# A nanobody against a Chloroflexota glutaredoxin domain-containing protein

The surface covered by this nanobody consisted of neighbouring helices and their flanking loops on a glutaredoxin domain-containing protein from unclassified Chloroflexota. Leucine, isoleucine and alanine made up a hydrophobic patch, bordered by charged side chains and the polar C-terminal tail.

Target sequence: MSSEAPYVLYHRLADPASAAIRAKIVEAGLKPLVDFQNVEGDGADAFAARGGRAVPALWDGKRLHQGSDAVRLALGAIIASGEQQK

Starting nanobody (VHH): QVQLVESGGGLVQAGGSLRLSCAASGSIFNIVAMGWYRQAPGKQRELVAAINIFDITNYADSVKGRFTISRGNAKNTVYLQMNSLSVEDTAVYYCAAKVNIVNRRTLRFRTETYWGQGTQVTVSS

Predicted starting complex, target first:
């Protein structure tokens, strides 16, 4: 697995909460910064190693934000900072 | 290249209500937040209410419980319902939109803010 994206979204394809978050990330133009990893496939080992228990989950490079509400808040904070790569 | 058009301002008696509308047009791709700011004579422009693409809202303390920001069915329209108005709410109200600008080569981003022309709200005692 090779990714230059600073963020990882752990998700399930059939999970409606995961789908809603994927759609919002695309709509925000953030898809180039977020690697989507399926926890039933290519993301399973990394998700477990990072203490993953619920999807969707966002790895921000330091912390895993688990659950739809936590992911929404983390993404909102990232957008609000506007300082990711000044 | 986002144009914002406000409407719904006007004169209202204290205790009354107004609903402001703002429609974004142009390059509305990547709008990640919209909101309302206000500026009273002799004062600095201040945030009133904002809502982001994840439906998270932020309100100034002075308007909490009285004002409600919401989005329309399309992502390019926001509304501000203003209830229990007082003379301290008199100001020019500006719609603002934040747009993500992402550099796909460097994987960096910034936000750019676009402003409407403003709509006057006057609350008489």
């Amino acid at each position: 697995m090779s990714s230059e994206a600073p963020y990882v979204l752990y998700h399930r394809l059939a999970d409606p909460a995961s789908a809603a978050i994927r759609a919002k990330i695309v709509e925000a133009g953030l898809k180039p910064l977020v690697d989507f990893q399926n926890v039933e496939g290519d993301g399973a080992d990394a998700f477990a190693a990072r203490g993953g228990r619920a999807v969707p989950a966002l790895w921000d490079g330091k912390r895993l934000h688990q659950g739809s509400d936590a992911v929404r808040l983390a993404l909102g904070a990232i957008i609000a900072s506007g300082e990711q790569q000044k | 290249q986002v144009q914002l058009v406000e409407s719904g301002g006007g004169l209202v008696q204290a205790g009354g209500s107004l609903r402001l509308s703002c429609a974004a047009s142009g390059s509305i791709f990547n709008i990640v937040a919209m909101g309302w700011y206000r500026q009273a004579p002799g004062k600095q422009r201040e945030l009133v209410a904002a809502i982001n693409i994840f439906d998270i809202t932020n309100y100034a303390d002075s308007v909490k419980g009285r004002f409600t920001i919401s989005r329309g069915n399309a992502k390019n329209t926001v509304y501000l319902q203003m209830n229990s108005l007082s003379v301290e709410d008199t100001a020019v109200y500006y719609c603002a939109a934040k747009v993500n600008i992402v550099n796909r080569r460097t994987l960096r981003f910034r936000t750019e803010t676009y402003w409407g022309q403003g709509t006057q709200v006057t609350v008489s005692s």

All structures and effects on binding were computed, and none was measured. Residues are numbered sequentially along each chain, without an antibody numbering scheme.

At the start, the binder's CDR2 placed Phe54 among target Lys24, Arg72, Leu75 and Ile79. CDR1 lay against target Ala28, while CDR3 reached from target Pro32 and Leu33 to the tail. Each variant was built on the running best, and its changes were carried forward only if it improved the prediction.

## CDR2 on the helices and the edges of CDR3

Once Asp55Gln/Arg104Trp was introduced, the nanobody became a weaker predicted binder than the starting design. Binder Arg104 had rested on target Pro32, whereas tryptophan found no lasting partner. Gln55 likewise gave up the aspartate's marginal contact with target Lys24. A new salt bridge between binder Arg108 and target Glu83 evidently did not compensate, and either change could have been responsible.

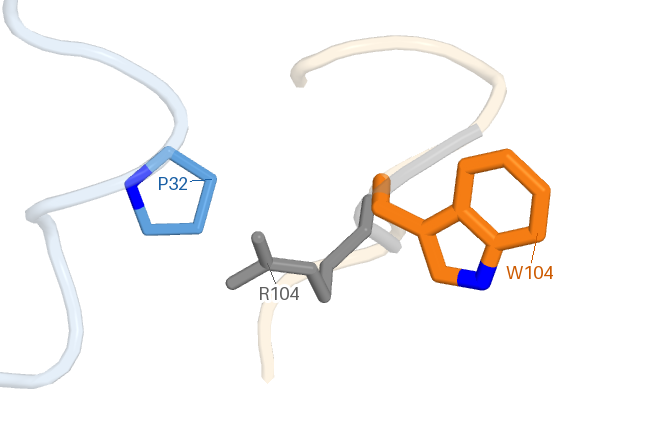
Arg104Trp beside target Pro32, with the old side chain in gray, the new one in orange and target residues in blue. Only one of the repeated predictions is pictured each time, with dashes for its possible hydrogen bonds; a bond that most other predictions lack is treated as absent in the text.

The Phe54Leu/Arg110Val variant's predicted engagement with the target remained about steady, so the starting design stayed. Leucine kept the phenylalanine's packing against target Lys24, Arg72 and Leu75, but lost Ile79 and the backbone hydrogen bond to Arg72. Binder Val110 met target Glu83 and Gln85, where arginine had only grazed Gly82. A gain at one site may have hidden a loss at the other.

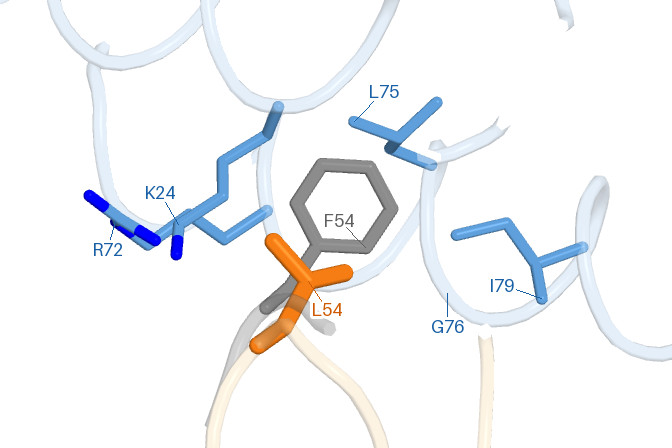
Phe54Leu among target Lys24, Arg72, Leu75 and Ile79.

There was reason to expect that Phe54Tyr/Asp55Phe made binding much weaker. The variant could not be placed reliably on the target, so its contacts were unknown. It added a hydroxyl to a closely surrounded ring and removed a negative charge near target Lys24, both plausible costs.

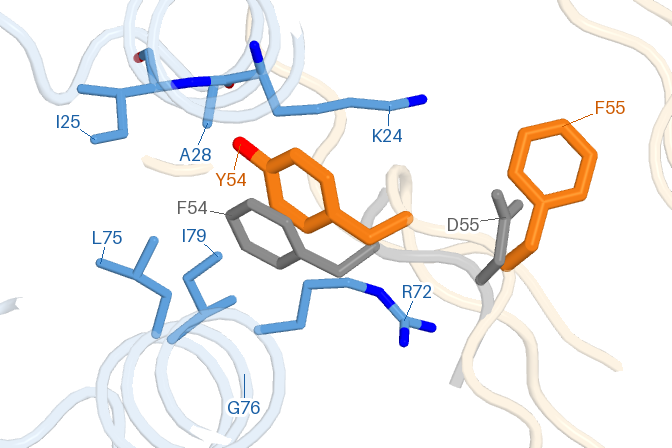
Phe54Tyr/Asp55Phe laid onto the earlier design's pose, near target Lys24, Arg72, Leu75 and Ile79.

Once Ile56Asn/Thr57Pro was made, the binder was predicted to grip the target more tightly, and this variant became the running best. Binder Ile56 had touched target Arg72 and Leu73, while asparagine touched only Leu73. Position 57 had no stable contact before or after. The gains appeared nearby: binder Phe54 reached target Ile25 and Leu30, and binder Asp55 formed a salt bridge with target Lys24. Proline restricts the backbone, so the pair may have settled CDR2 into a better-fitting shape, although neither change was tested alone.

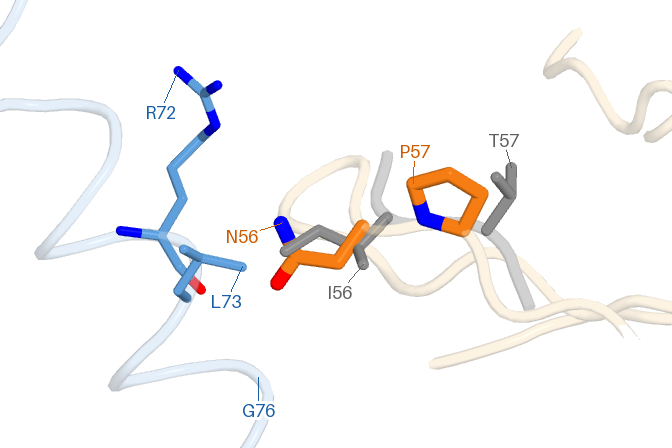
Ile56Asn/Thr57Pro beside target Arg72, Leu73 and Gly76.

With Phe54Thr/Thr113Asp introduced, the nanobody became a far weaker predicted binder, with no dependable placement on the target. Binder Phe54 had been nested between the helices, whereas Thr113 had only brushed target Gln84. Swapping the large ring for a small polar side chain was the likelier cause, though the pairing left this unproven.

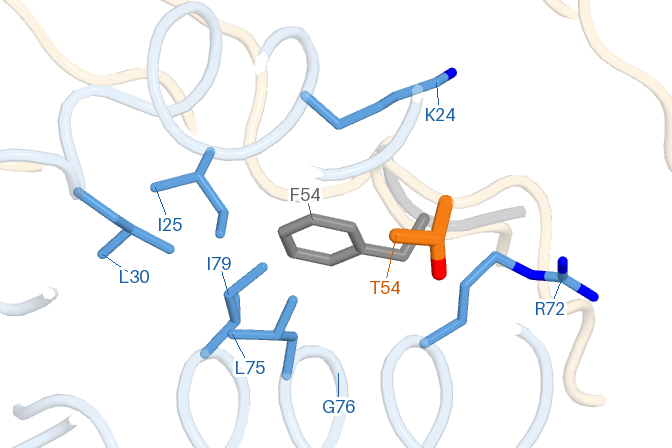
Phe54Thr laid onto the earlier design's pose, among target Lys24, Ile25, Leu30, Arg72, Leu75 and Ile79.

The Asn56Val/Pro57Thr variant's modelled engagement faded. Valine added target Arg72 to the asparagine's contact with Leu73, much like the original isoleucine, and position 57 remained out of steady contact. The salt bridge from binder Asp55 to target Lys24 disappeared. This suggested that the arrangement of the loop mattered more than extra hydrophobic contact at position 56.

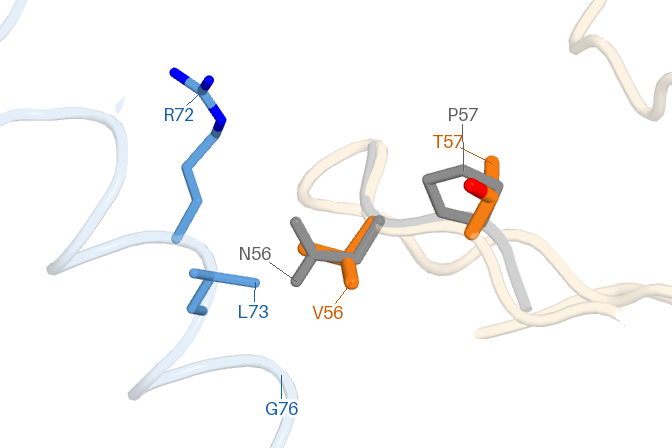
Asn56Val/Pro57Thr beside target Arg72, Leu73 and Gly76.

## The target's tail, the Pro32 patch and the pocket between the helices

There was reason to expect that Glu112Tyr made binding stronger, and it was carried forward. Glutamate had skimmed target Gln84 and Gln85, whereas tyrosine lay against Gln85, perhaps helped by its broad ring. Elsewhere, binder Asn52 met target Ile79 and framework Lys75 formed a salt bridge with target Glu27, while binder Asn100 lost its hydrogen bond to the backbone of target Ala28. The benefit may therefore have been partly indirect.

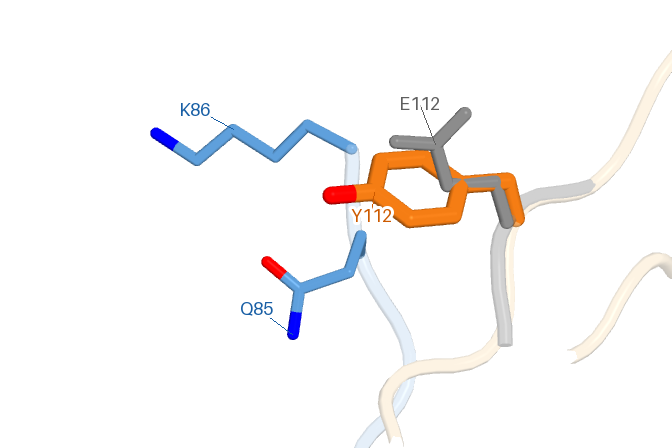
Glu112Tyr beside target Gln85 and Lys86.

Once Arg104Glu was made, the binder was expected to grip about as tightly as the running best, which kept its arginine. Both side chains leaned on target Pro32. Tolerance of a charge reversal suggested that this contact relied on the side chain's methylene groups more than its charged tip.

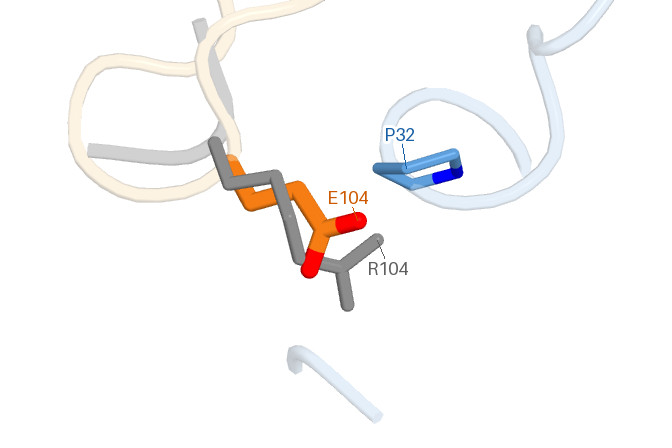
Arg104Glu beside target Pro32.

Once Phe54Tyr was introduced alone, the nanobody became a much weaker predicted binder. Phenylalanine had occupied a pocket formed by target Lys24, Ile25, Leu30, Arg72, Leu75 and Ile79, but tyrosine yielded no trustworthy complex. The only difference was a hydroxyl, for which the pocket probably lacked either room or a hydrogen-bonding partner.

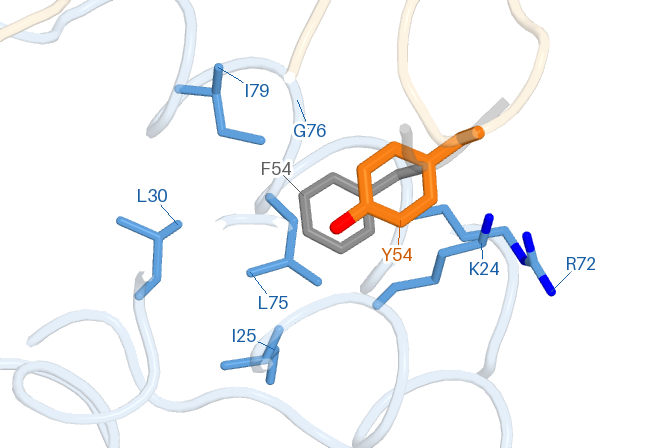
Phe54Tyr among target Lys24, Ile25, Leu30, Arg72, Leu75 and Ile79.

The Asn56Val/Tyr112Glu variant's engagement was predicted to fade. Binder Val56 again touched target Arg72 as well as Leu73, while Glu112 lost the tyrosine's hold on target Gln85. Binder Asn52 also parted from target Ile79. Undoing the earlier gain at position 112 could have explained the decline, leaving valine's share uncertain.

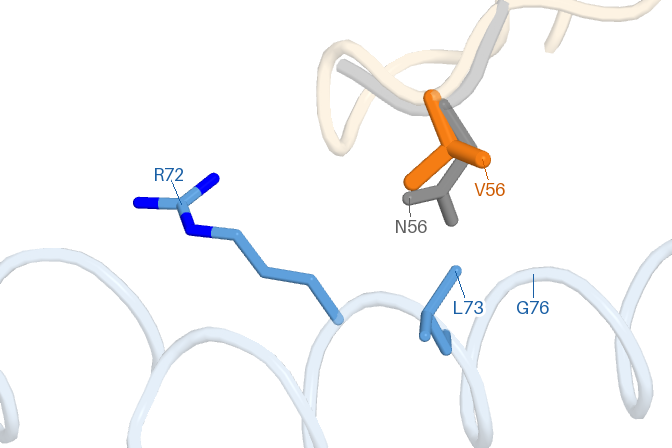
Asn56Val beside target Arg72, Leu73 and Gly76.

There was reason to expect that Lys98Asn/Phe109Trp made binding neither stronger nor weaker, and the pair was not kept. The shorter Asn98 lost the lysine's hydrogen bond to target Gln84. Tryptophan retained the phenylalanine's contacts with target Leu33, Ile78 and Gly82, lost Ile79, and gained a backbone-to-backbone hydrogen bond with Glu83. This patch appeared to have room for a larger aromatic ring.

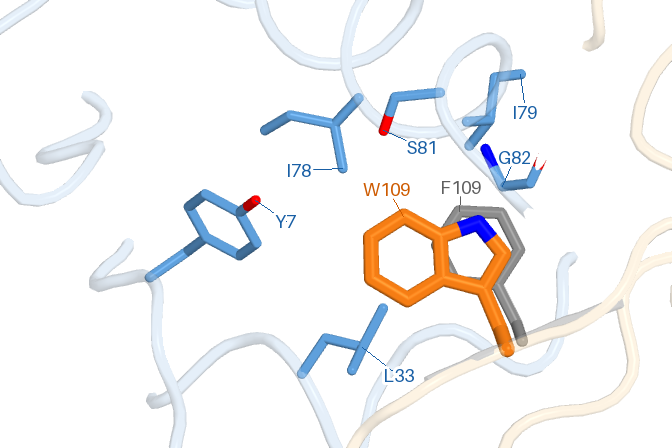
Phe109Trp among target Leu33, Ile78, Ile79 and Gly82.

## The pocket's charged rim and hydrophobic lining

Once Asp55Trp was made, the binder was predicted to grip far more loosely than the running best. Aspartate had formed salt bridges with target Lys24 and Arg72. Tryptophan instead spread over target Arg72, Leu73 and Gly76, and neighbouring binder Phe54 lost touch with target Ile25 and Leu30. Bulk seemed a poor substitute for a negative charge on this basic rim, even with a new salt bridge between binder Lys98 and target Glu83.

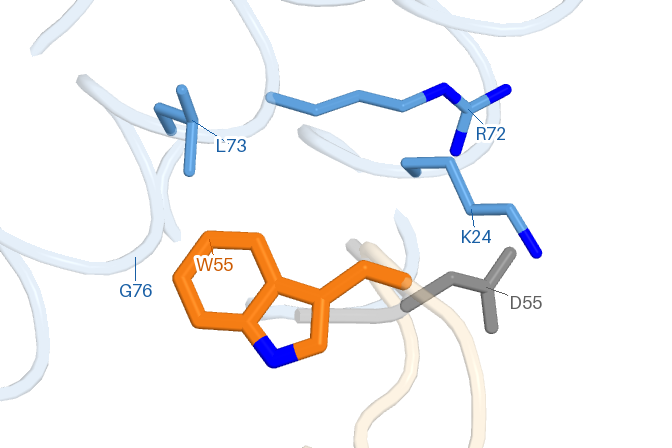
Asp55Trp near target Lys24, Arg72, Leu73 and Gly76.

With Phe54Ile introduced, the nanobody became a far weaker predicted binder. Isoleucine still met target Lys24, Arg72, Leu75 and Ile79, but lost Ile25, Leu30 and the backbone hydrogen bond to Arg72. Hydrophobicity alone was apparently insufficient. The contacts did not explain why the leucine variant had fared better, although it had a different parent, a second change and no branch next to the backbone.

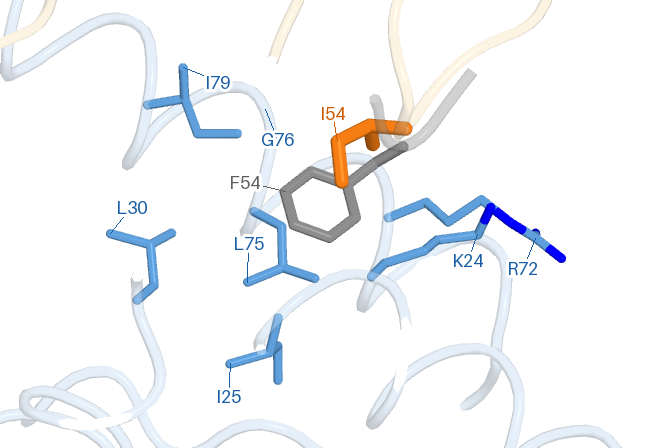
Phe54Ile among target Lys24, Ile25, Leu30, Arg72, Leu75 and Ile79.

The Asn100Leu/Val102Thr variant's predicted engagement intensified, making it the running best. Binder Asn100 had by then only a glancing contact with target Ile79, whereas leucine settled against both Leu30 and Ile79. Binder Thr102 kept the valine's contact with target Leu33 but released Pro32. Better coverage of the hydrophobic patch by leucine was a plausible explanation, but the gain could be assigned only to the pair.

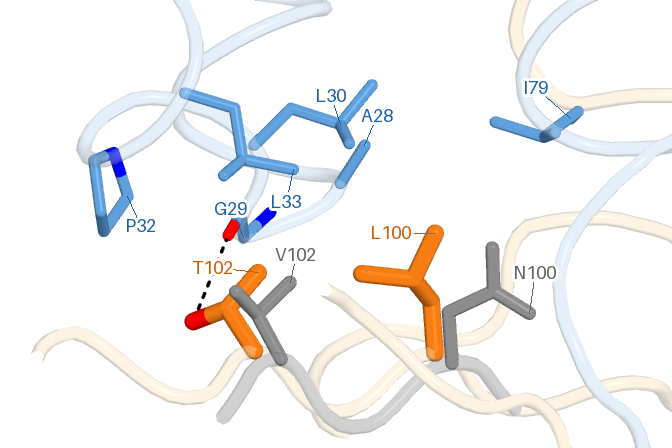
Asn100Leu/Val102Thr beside target Leu30, Pro32, Leu33 and Ile79.

There was reason to expect that Phe54Glu made binding much weaker. No convincing bound arrangement emerged. The ring had lain against target Leu30, Leu75 and Ile79, and burying a carboxylate there would probably cost more in lost hydration than nearby target Lys24 and Arg72 could repay.

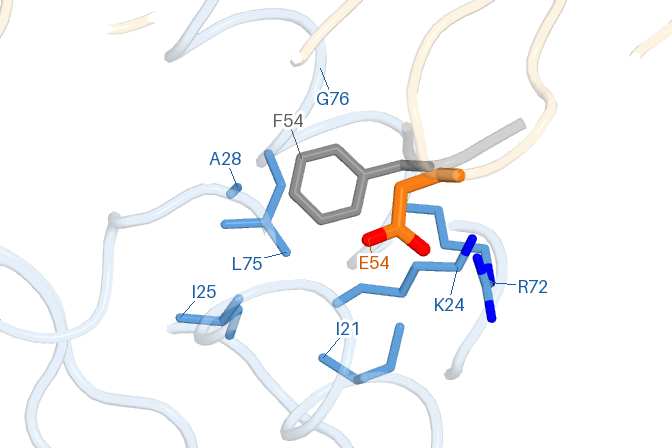
Phe54Glu laid onto the earlier design's pose, near target Lys24, Ile25, Arg72 and Leu75.

## CDR3 along the tail and the tip of CDR2

Once Arg110Pro was made, the binder was expected to grip more loosely than the running best. Arginine had rested on target Gln85, while proline scarcely reached Gln84, and the binder shifted on the target. Despite some new contacts, binder Phe54 lost its backbone hydrogen bond to target Arg72, and binder Leu100 and Thr102 left target Leu30 and Leu33, respectively. Proline's backbone constraint may have distorted CDR3, with effects across the interface.

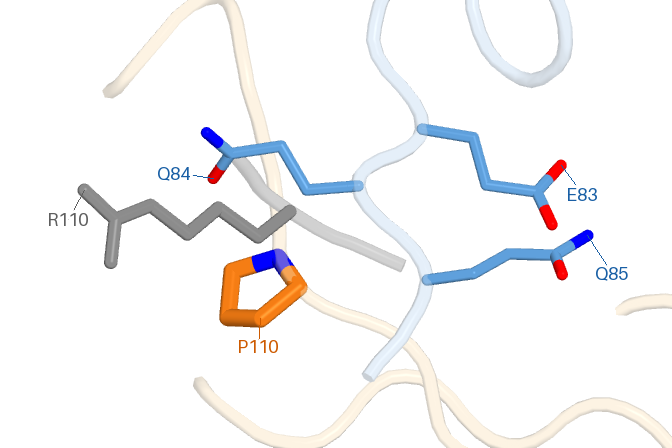
Arg110Pro beside target Glu83, Gln84 and Gln85.

Once Phe54Tyr/Tyr112Thr was introduced, the nanobody became a much weaker predicted binder. Binder Tyr54 sat among target Lys24, Arg72, Leu75 and Ile79, but lacked the phenylalanine's contact with Leu30 and backbone hydrogen bond to Arg72. Position 112 had no persistent contact in either the running best or the variant. Given the earlier result for Phe54Tyr alone, the hydroxyl was the likelier cause.

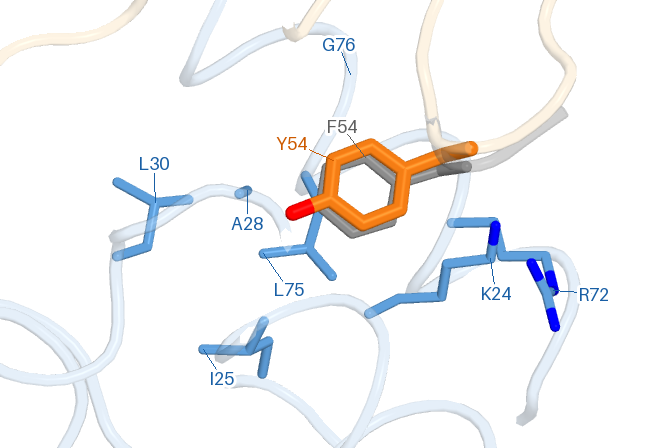
Phe54Tyr among target Lys24, Ile25, Leu30, Arg72 and Leu75.

The Arg110Tyr variant's computed engagement remained about steady, and arginine was retained. Both side chains lay against target Gln85. The position seemed not to need a positive charge, consistent with proline's cost having come from the backbone.

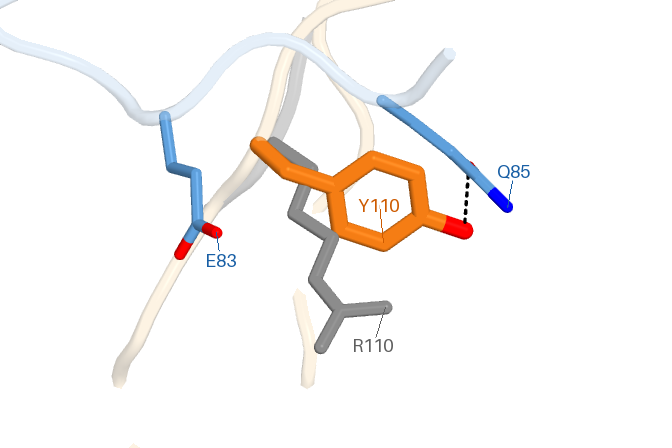
Arg110Tyr beside target Glu83 and Gln85.

There was reason to expect that Asp55Tyr/Lys98Gln made binding far weaker. Tyrosine gave up the aspartate's salt bridge with target Arg72 and only grazed Lys24, while binder Phe54 lost its backbone hydrogen bond to target Arg72. Binder position 98 lost just a faint contact with target Ile79. The resemblance to Asp55Trp pointed to the replacement of aspartate as the probable cause.

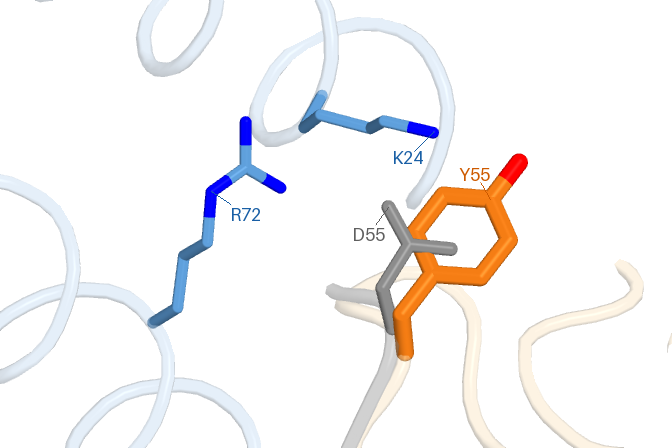
Asp55Tyr near target Lys24 and Arg72.

## The whole interface

The best design overall carried Ile56Asn/Thr57Pro/Asn100Leu/Val102Thr/Glu112Tyr. Its predicted binding was far better than that of the starting design, and its interface was modelled with confidence.

Final sequence: QVQLVESGGGLVQAGGSLRLSCAASGSIFNIVAMGWYRQAPGKQRELVAAINIFDNPNYADSVKGRFTISRGNAKNTVYLQMNSLSVEDTAVYYCAAKVLITNRRTLRFRTYTYWGQGTQVTVSS

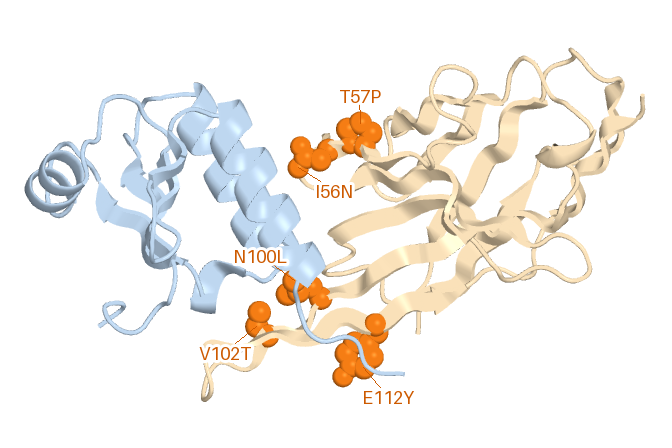
The final complex, with the target in pale blue, the binder in pale orange and the side chains that differ from the start as orange spheres.

Above all, the predictions favored phenylalanine at binder position 54, in the pocket between the target's helices, and aspartate at 55, facing target Arg72 and Lys24. Asn56 with Pro57 appeared to support that arrangement. In CDR3, they favored Leu100 with Thr102 over target Leu30, Ile79 and Leu33, with an aromatic ring retained at 109 beside target Ile78. Tyrosine was preferred to glutamate at 112, although its direct contact did not persist in the final design.

Binder positions 104 and 110 were more permissive, accepting glutamate and tyrosine, respectively. The predictions argued against tyrosine, glutamate or β-branched side chains at 54, aromatic replacements for Asp55, and proline at 110.